Side-chain preferences of a minibinder against a DUF2787 protein

A tryptophan, set in a strand among both hydrophobic and charged neighbours, is the most distinctive residue of the site considered here. It belongs to the target, a DUF2787 domain-containing protein from the Vibrio harveyi group, against which variants of a 92-residue minibinder are ranked. All structures and binding outcomes are computed predictions, not measurements.

Target sequence: MSTLNVTSLPLPVSTPFLQLLNQHCQTPLALKATRQRLTLRFRHKSYSVESGGCHSVDIGLTITDKANVTIIYITDFAYVGKHYPASKCYIDFDFRHQLYFTVDTGWQRIQPSEVERLYRMWETRFIEHVQKERYDGIELIV

Starting binder: RIFVVEVSLDEEAGTATATLYSKDGTLLAINTADFNSGTSTLEVDEDDPDIQTLSDDDEFEIRNTSEDELDTDDLSFLKRMAEDLIMMLLMR

In silico complex, binder last:
């Protein structure tokens, strides 16, 4: 199993987060394409507004070269209501444009220290959910 | 009810826009993100009955109206911007 090189991230991605990427992205390394765009999706299939649970998480990735990975975005999103099942972005870290989104703020450029604090809080909770196996649907979408 | 969210990215201006229209073409809301300043604005026709009764039971069709050819990462951003506009309007 090859170790992925995650280059030039604007955010302090943790070792457990890197291990998740290594675990789930190995299939694209067998392909000979020069560039591939993938979405790694974590789902709690029984989540609802009524029952609660974990929001879905999407991680947008570009694999460039054989082992170089660029994180494009991370979204943590919830369904809005019962009849509109499309997931809505609840927080979005857009690495490409160095912007973040919350419902309260809209899209804004984050000062480095504020972005790091917000991201660390989010990542800590996300990793806790992974470790506790709260997500029962994990997919790599090509 | 079916609404349309048109999204576009203007690389020269460094802006992206998501605009909500009613089925009959009435402009209801505009959200603009400016990549150069790192800010965004939201304008909403708050007195319009369609805005006042907007709910998660409504349907939203997302359309990309950018004139430029966009790469996959820009298209991903525009899709998310449309969904974010819907979220802001529903949770306000």
């Amino acid at each position: 199993m090859s170790t992925l090189n995650v280059t030039s991230l604007p955010l302090p991605v943790s070792t457990p987060f890197l291990q998740l990427l290594n675990q789930h992205c190995q299939t694209p390394l067998a392909l000979k394409a020069t560039r591939q765009r993938l979405t790694l999706r974590f789902r709690h299939k029984s989540y609802s507004v009524e029952s609660g649970g974990c929001h879905s998480v999407d991680i947008g990735l570009t694999i460039t070269d054989k082992a170089n990975v660029t994180i494009i975005y991370i979204t943590d999103f919830a369904y809005v209501g019962k009849h509109y099942p499309a997931s809505k972005c609840y927080i979005d870290f857009d690495f490409r444009h160095q912007l973040y989104f919350t419902v309260d703020t809209g899209w804004q450029r984050i000062q480095p220290s504020e972005v790091e604090r917000l991201y660390r809080m989010w990542e800590t909770r996300f990793i806790e959910h992974v470790q506790k196996e709260r997500y029962d649907g994990i997919e790599l979408i090509v | 009810r079916i609404f349309v969210v048109e999204v576009s990215l203007d690389e020269e201006a460094g802006t992206a826009t998501a605009t909500l229209y009613s089925k009959d073409g009435t402009l209801l809301a505009i959200n603009t993100a400016d990549f150069n300043s790192g800010t965004s604005t939201l304008e909403v026709d708050e007195d319009d009955p369609d805005i006042q009764t907007l709910s998660d039971d409504d349907e939203f069709e997302i359309r990309n109206t950018s004139e430029d050819e966009l790469d996959t990462d820009d298209l991903s951003f525009l899709k998310r911007m449309a969904e974010d506009l819907i979220m802001m309007l529903l949770m306000r």

The binder meets the target mainly through its second helix, its fourth strand and nearby loops. Each step mutates the parent sequence, meaning the best design so far.

Step 1. F35N alters a loop residue that lies against target H97 and L99, while D74Y removes a salt bridge from helix 2 to target R96. The prediction is a far worse binder. No reliable pose emerges, and either lost packing or lost charge pairing could be responsible.

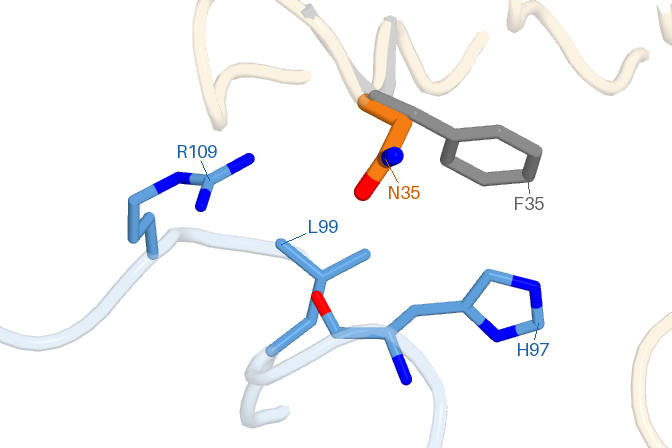
F35N, overlaid on the parent's pose near target H97, L99 and R109, with the old side chain gray, the new one orange and target residues blue. Only one of the repeated predictions is pictured each time, with dashes for its possible hydrogen bonds; the discussion ignores those that don't recur across predictions.

Step 2. R80H replaces a helix 2 arginine paired with target D92 and D94, and D84F replaces an aspartate that touches target F101 and hydrogen-bonds to W107. The modelled grip is greatly loosened. The binder cannot be placed with confidence, plausibly because histidine is short and mostly uncharged, although the phenylalanine's bulk may also matter.

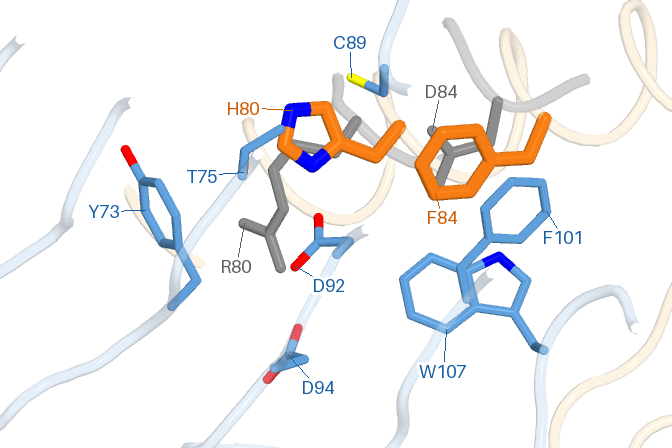
R80H and D84F with target D92, D94, F101 and W107.

Step 3. F77E puts an acid in helix 2 where a ring rests on target D94, H97 and W107. Predicted binding is far worse than that of the parent sequence. The pose becomes uncertain, probably because aromatic packing is lost; repulsion from target D94 may add to the cost.

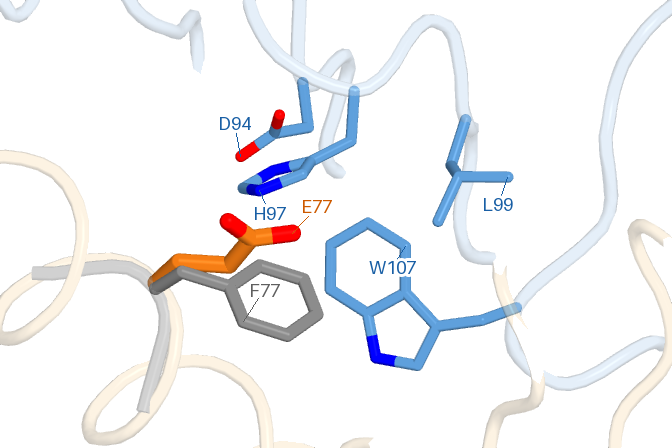
F77E, overlaid on the parent's pose, with target D94, H97, L99 and W107.

Step 4. R80V changes only the arginine, which lies along target Y73 and bridges to D92 and D94. Following this mutation, computed binding is sharply reduced. No dependable pose remains, suggesting that this acidic patch needs a long, positively charged partner.

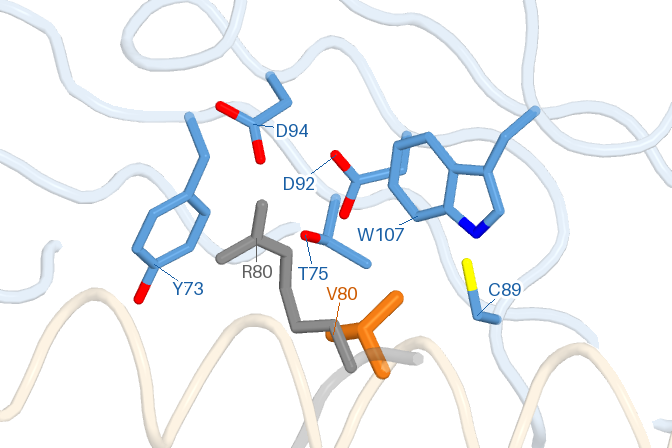
R80V with target Y73, D92 and D94.

Step 5. F77W enlarges the ring beside target H97 and W107, and M91R puts a charge farther along helix 2, where methionine touches target V103. The model says the pair greatly weakens the interface. Without a trustworthy pose, crowding at the first position cannot be told apart from a misplaced charge at the second.

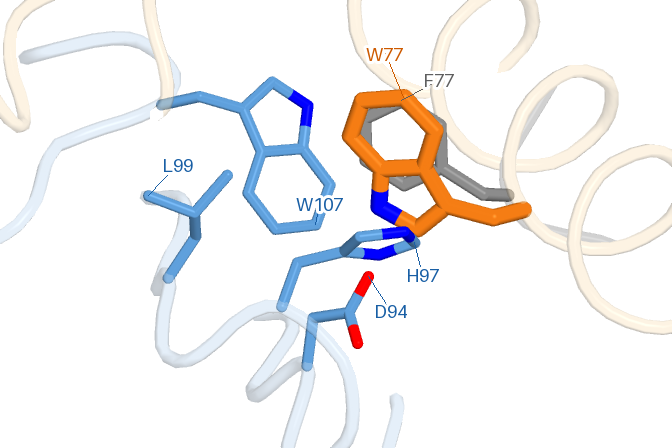
F77W with target D94, H97, L99 and W107.

Step 6. T72A trims a residue early in helix 2 that leans on target R37. The change is predicted to be neutral and is not retained. Alanine keeps the contact, so the threonine's hydroxyl and branching seem dispensable.

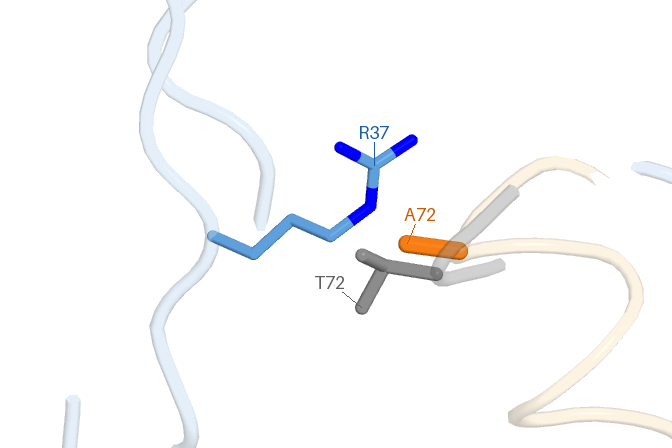
T72A with target R37.

Step 7. The binder is altered by A33Y in strand 3 and M81F in helix 2, where both old residues only graze target W107. Its predicted grip is greatly tightened, and this variant becomes the parent sequence. Binder Y33 lies against target L99, W107 and Q108, and binder F81 against W107. The added burial probably outweighs the loss of the salt bridge from binder D74 to target R96, though this step alone cannot divide the credit.

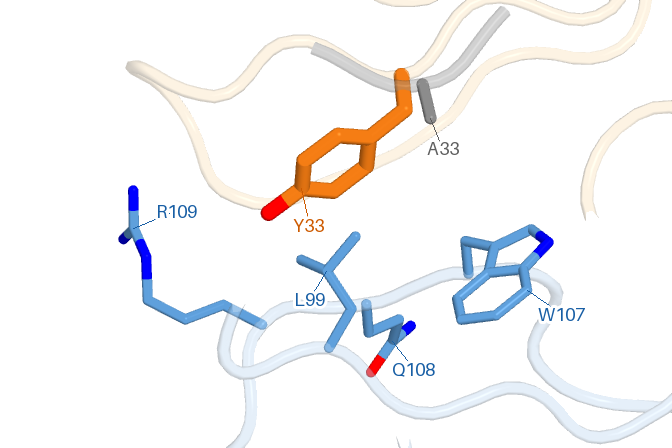
A33Y with target L99, W107, Q108 and R109.

Step 8. D74P replaces an aspartate now hydrogen-bonded to target H97, and R80L replaces the partner of target D92 and D94. Computed binding falls far below that of the parent sequence, with no credible pose. Losing the arginine could suffice, as in step 4, and proline may also disturb the helix.

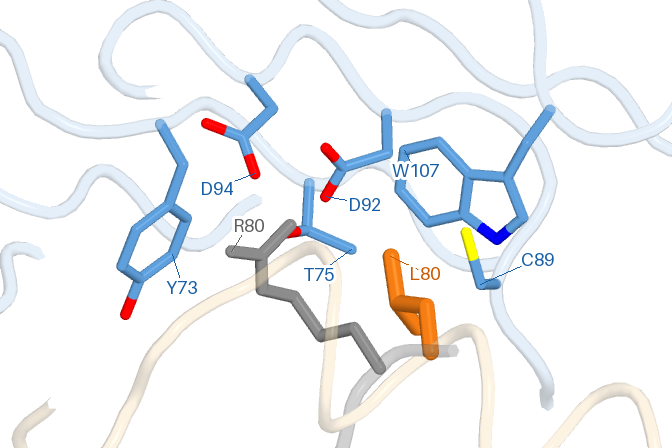
R80L with target Y73, D92 and D94.

Step 9. E11K reverses the charge of a loop residue that brushes target M1. Predicted binding is essentially unaltered, and the parent sequence stands. Lysine finds no lasting contact, as suits an apparently peripheral position.

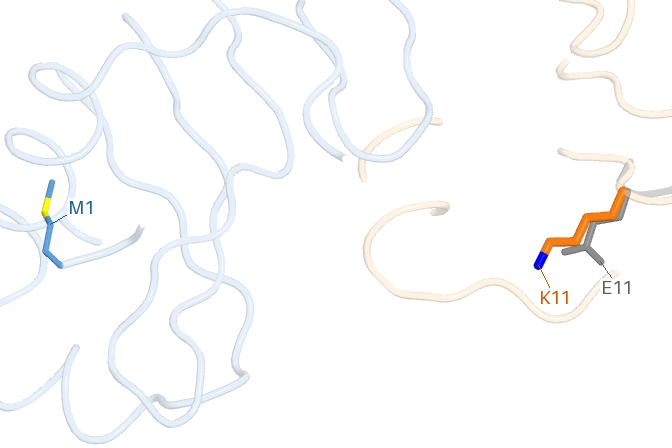
E11K with target M1.

Step 10. S76W enlarges a helix 2 residue that scarcely reaches target Y73. According to the model, it weakens the interface. The tryptophan touches target R37, G60, I72 and Y73, so the contacts alone do not explain the decline; fitting so large a ring may strain the surrounding packing.

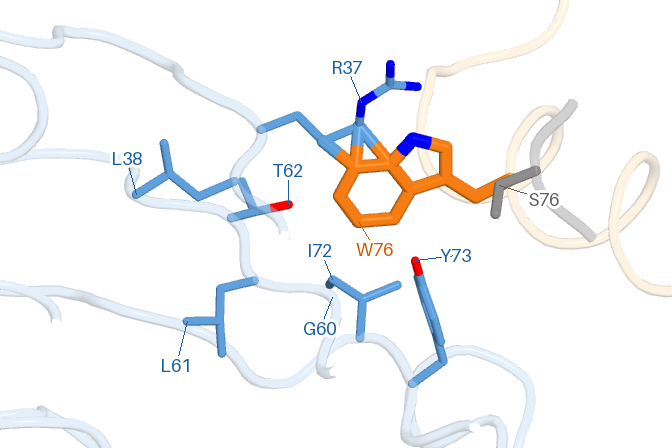
S76W with target R37, G60, I72 and Y73.

Step 11. Y33W expands the ring on target L99, W107 and Q108, while S37Y replaces a loop serine that skims target R109. The variant is predicted to be a far worse binder. Binder W33 keeps those partners and adds R109, which binder Y37 still hardly reaches. However, binder G38 and S40 lose their hydrogen bonds to the target backbone at R109 and W107, suggesting that added bulk at either position displaces strand 4.

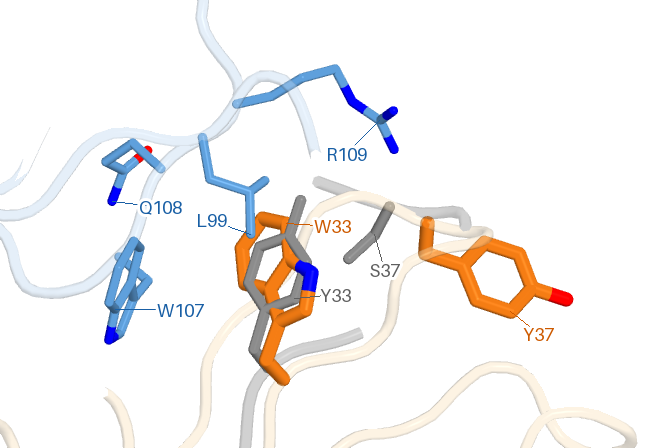
Y33W and S37Y with target L99, W107, Q108 and R109.

Step 12. S40D alters the strand 4 serine that hydrogen-bonds to the backbone of target W107. The modelled grip stays much as it was, and the mutation is not kept. Binder D40 also bonds to that backbone, partly through its own main chain, and touches target G106 and W107, which may explain the tolerance.

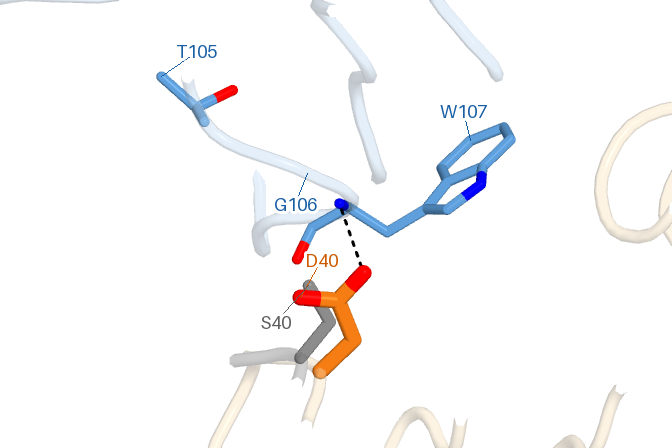
S40D with target T105, G106 and W107.

Step 13. Y33M exchanges the ring on target L99, W107 and Q108 for a flexible chain, and D56A shortens a loop residue beside target G81. Expected binding is on par with that of the parent sequence, which is retained. Methionine covers the same residues as tyrosine, alanine meets target V80, and several contacts shift elsewhere. Binder position 33 therefore seems not to require a ring.

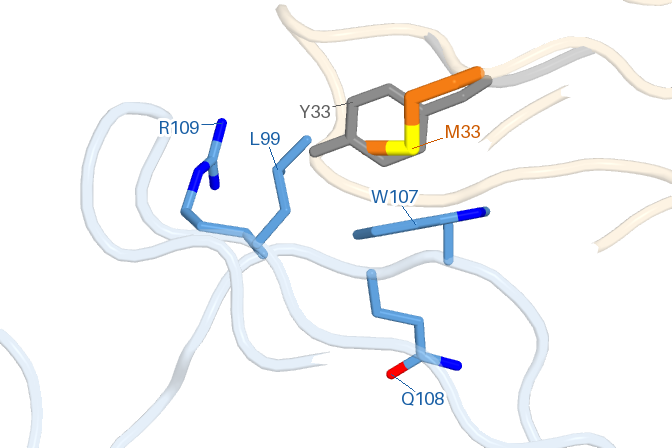
Y33M with target L99, W107, Q108 and R109.

Step 14. F77Q substitutes a neutral amide for the ring now seated on target H97, L99 and W107. Afterwards, predicted binding is severely reduced, and the binder has no settled placement. Since glutamine fares badly without a charge, lost hydrophobic packing is the likelier cause shared with step 3.

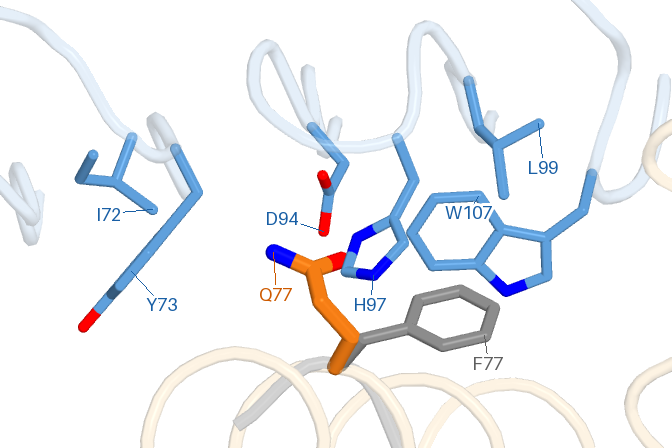
F77Q, overlaid on the parent's pose, with target D94, H97, L99 and W107.

Step 15. E11Y changes the loop residue near target M1, and F77I puts a branched aliphatic group in place of the ring on target H97, L99 and W107. The model reports a much weaker interface and no convincing pose. Binder position 11 tolerates lysine, so suspicion falls on the isoleucine's shape, although that mutation is not tested alone.

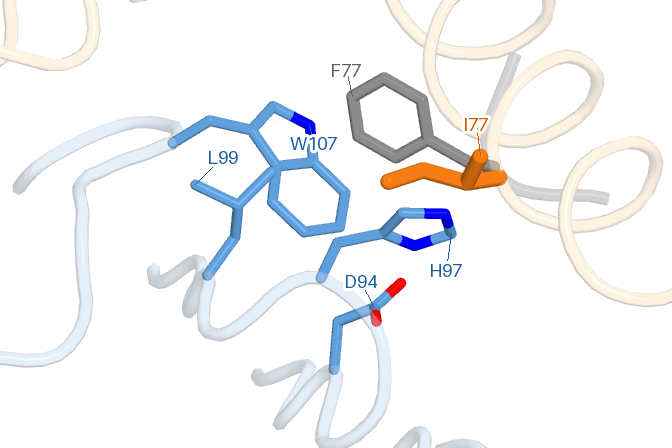
F77I with target D94, H97, L99 and W107.

Step 16. D84S removes a helix 2 charge that sits against target Y90, F101 and W107 and hydrogen-bonds to Y90 and W107. The prediction is a better binder, which becomes the parent sequence. Serine still touches target F101 and bonds to W107, although binder G38 loses its backbone bond to target R109. A neutral hydroxyl is probably easier to bury among aromatic rings, and it avoids the like-charge approach to target D92 seen in the starting design.

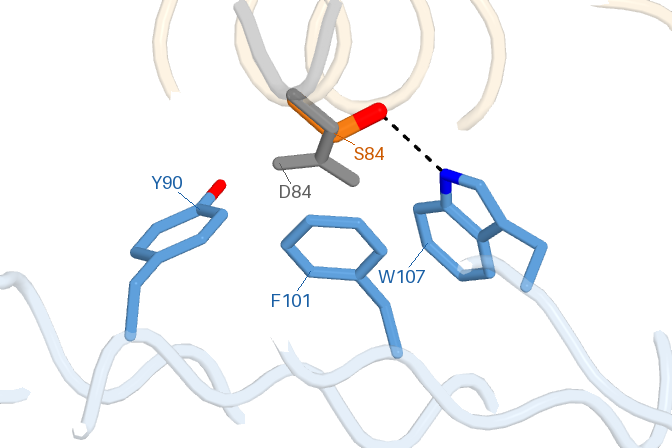
D84S with target Y90, F101 and W107.

Step 17. F81M restores methionine where phenylalanine rests on target W107. The computed grip is about the same, so phenylalanine stays. Methionine makes only glancing contact, while binder G38 and S40 gain backbone bonds to the target. This points to A33Y as the main contributor in step 7, though those bonds may mask a loss.

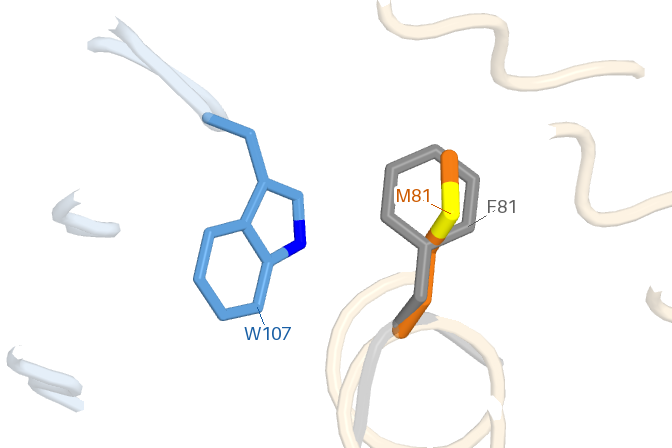
F81M with target W107.

The best design overall is that of step 16, which carries A33Y, M81F and D84S. It has a confidently modelled interface and is predicted to bind far better than the starting design.

Final binder: RIFVVEVSLDEEAGTATATLYSKDGTLLAINTYDFNSGTSTLEVDEDDPDIQTLSDDDEFEIRNTSEDELDTDDLSFLKRFAESLIMMLLMR

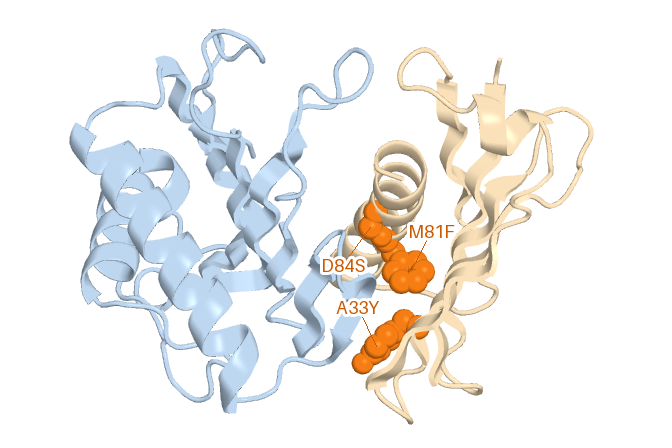
The final complex, with the target pale blue, the binder pale orange and the side chains that differ from the start as orange spheres.

The predictions favor a binder that surrounds target W107 and L99 with well-fitted hydrophobic groups and answers target D92 and D94 with a positive charge. On the binder, this means phenylalanine at 77, arginine at 80 and tyrosine, or possibly methionine, at 33. Position 84 does best with a small, neutral hydrogen-bonding residue, while 81 accepts phenylalanine or methionine. Binder F35 and D74, tested only together, are prudent to keep, as are the untested salt bridges from binder D71 and D73 to target R96. Binder positions 11, 40 and 72 show some latitude. The predictions disfavor polar residues at 77, loss of the arginine at 80, tryptophan at 76 and bulk added at 33 and 37 together.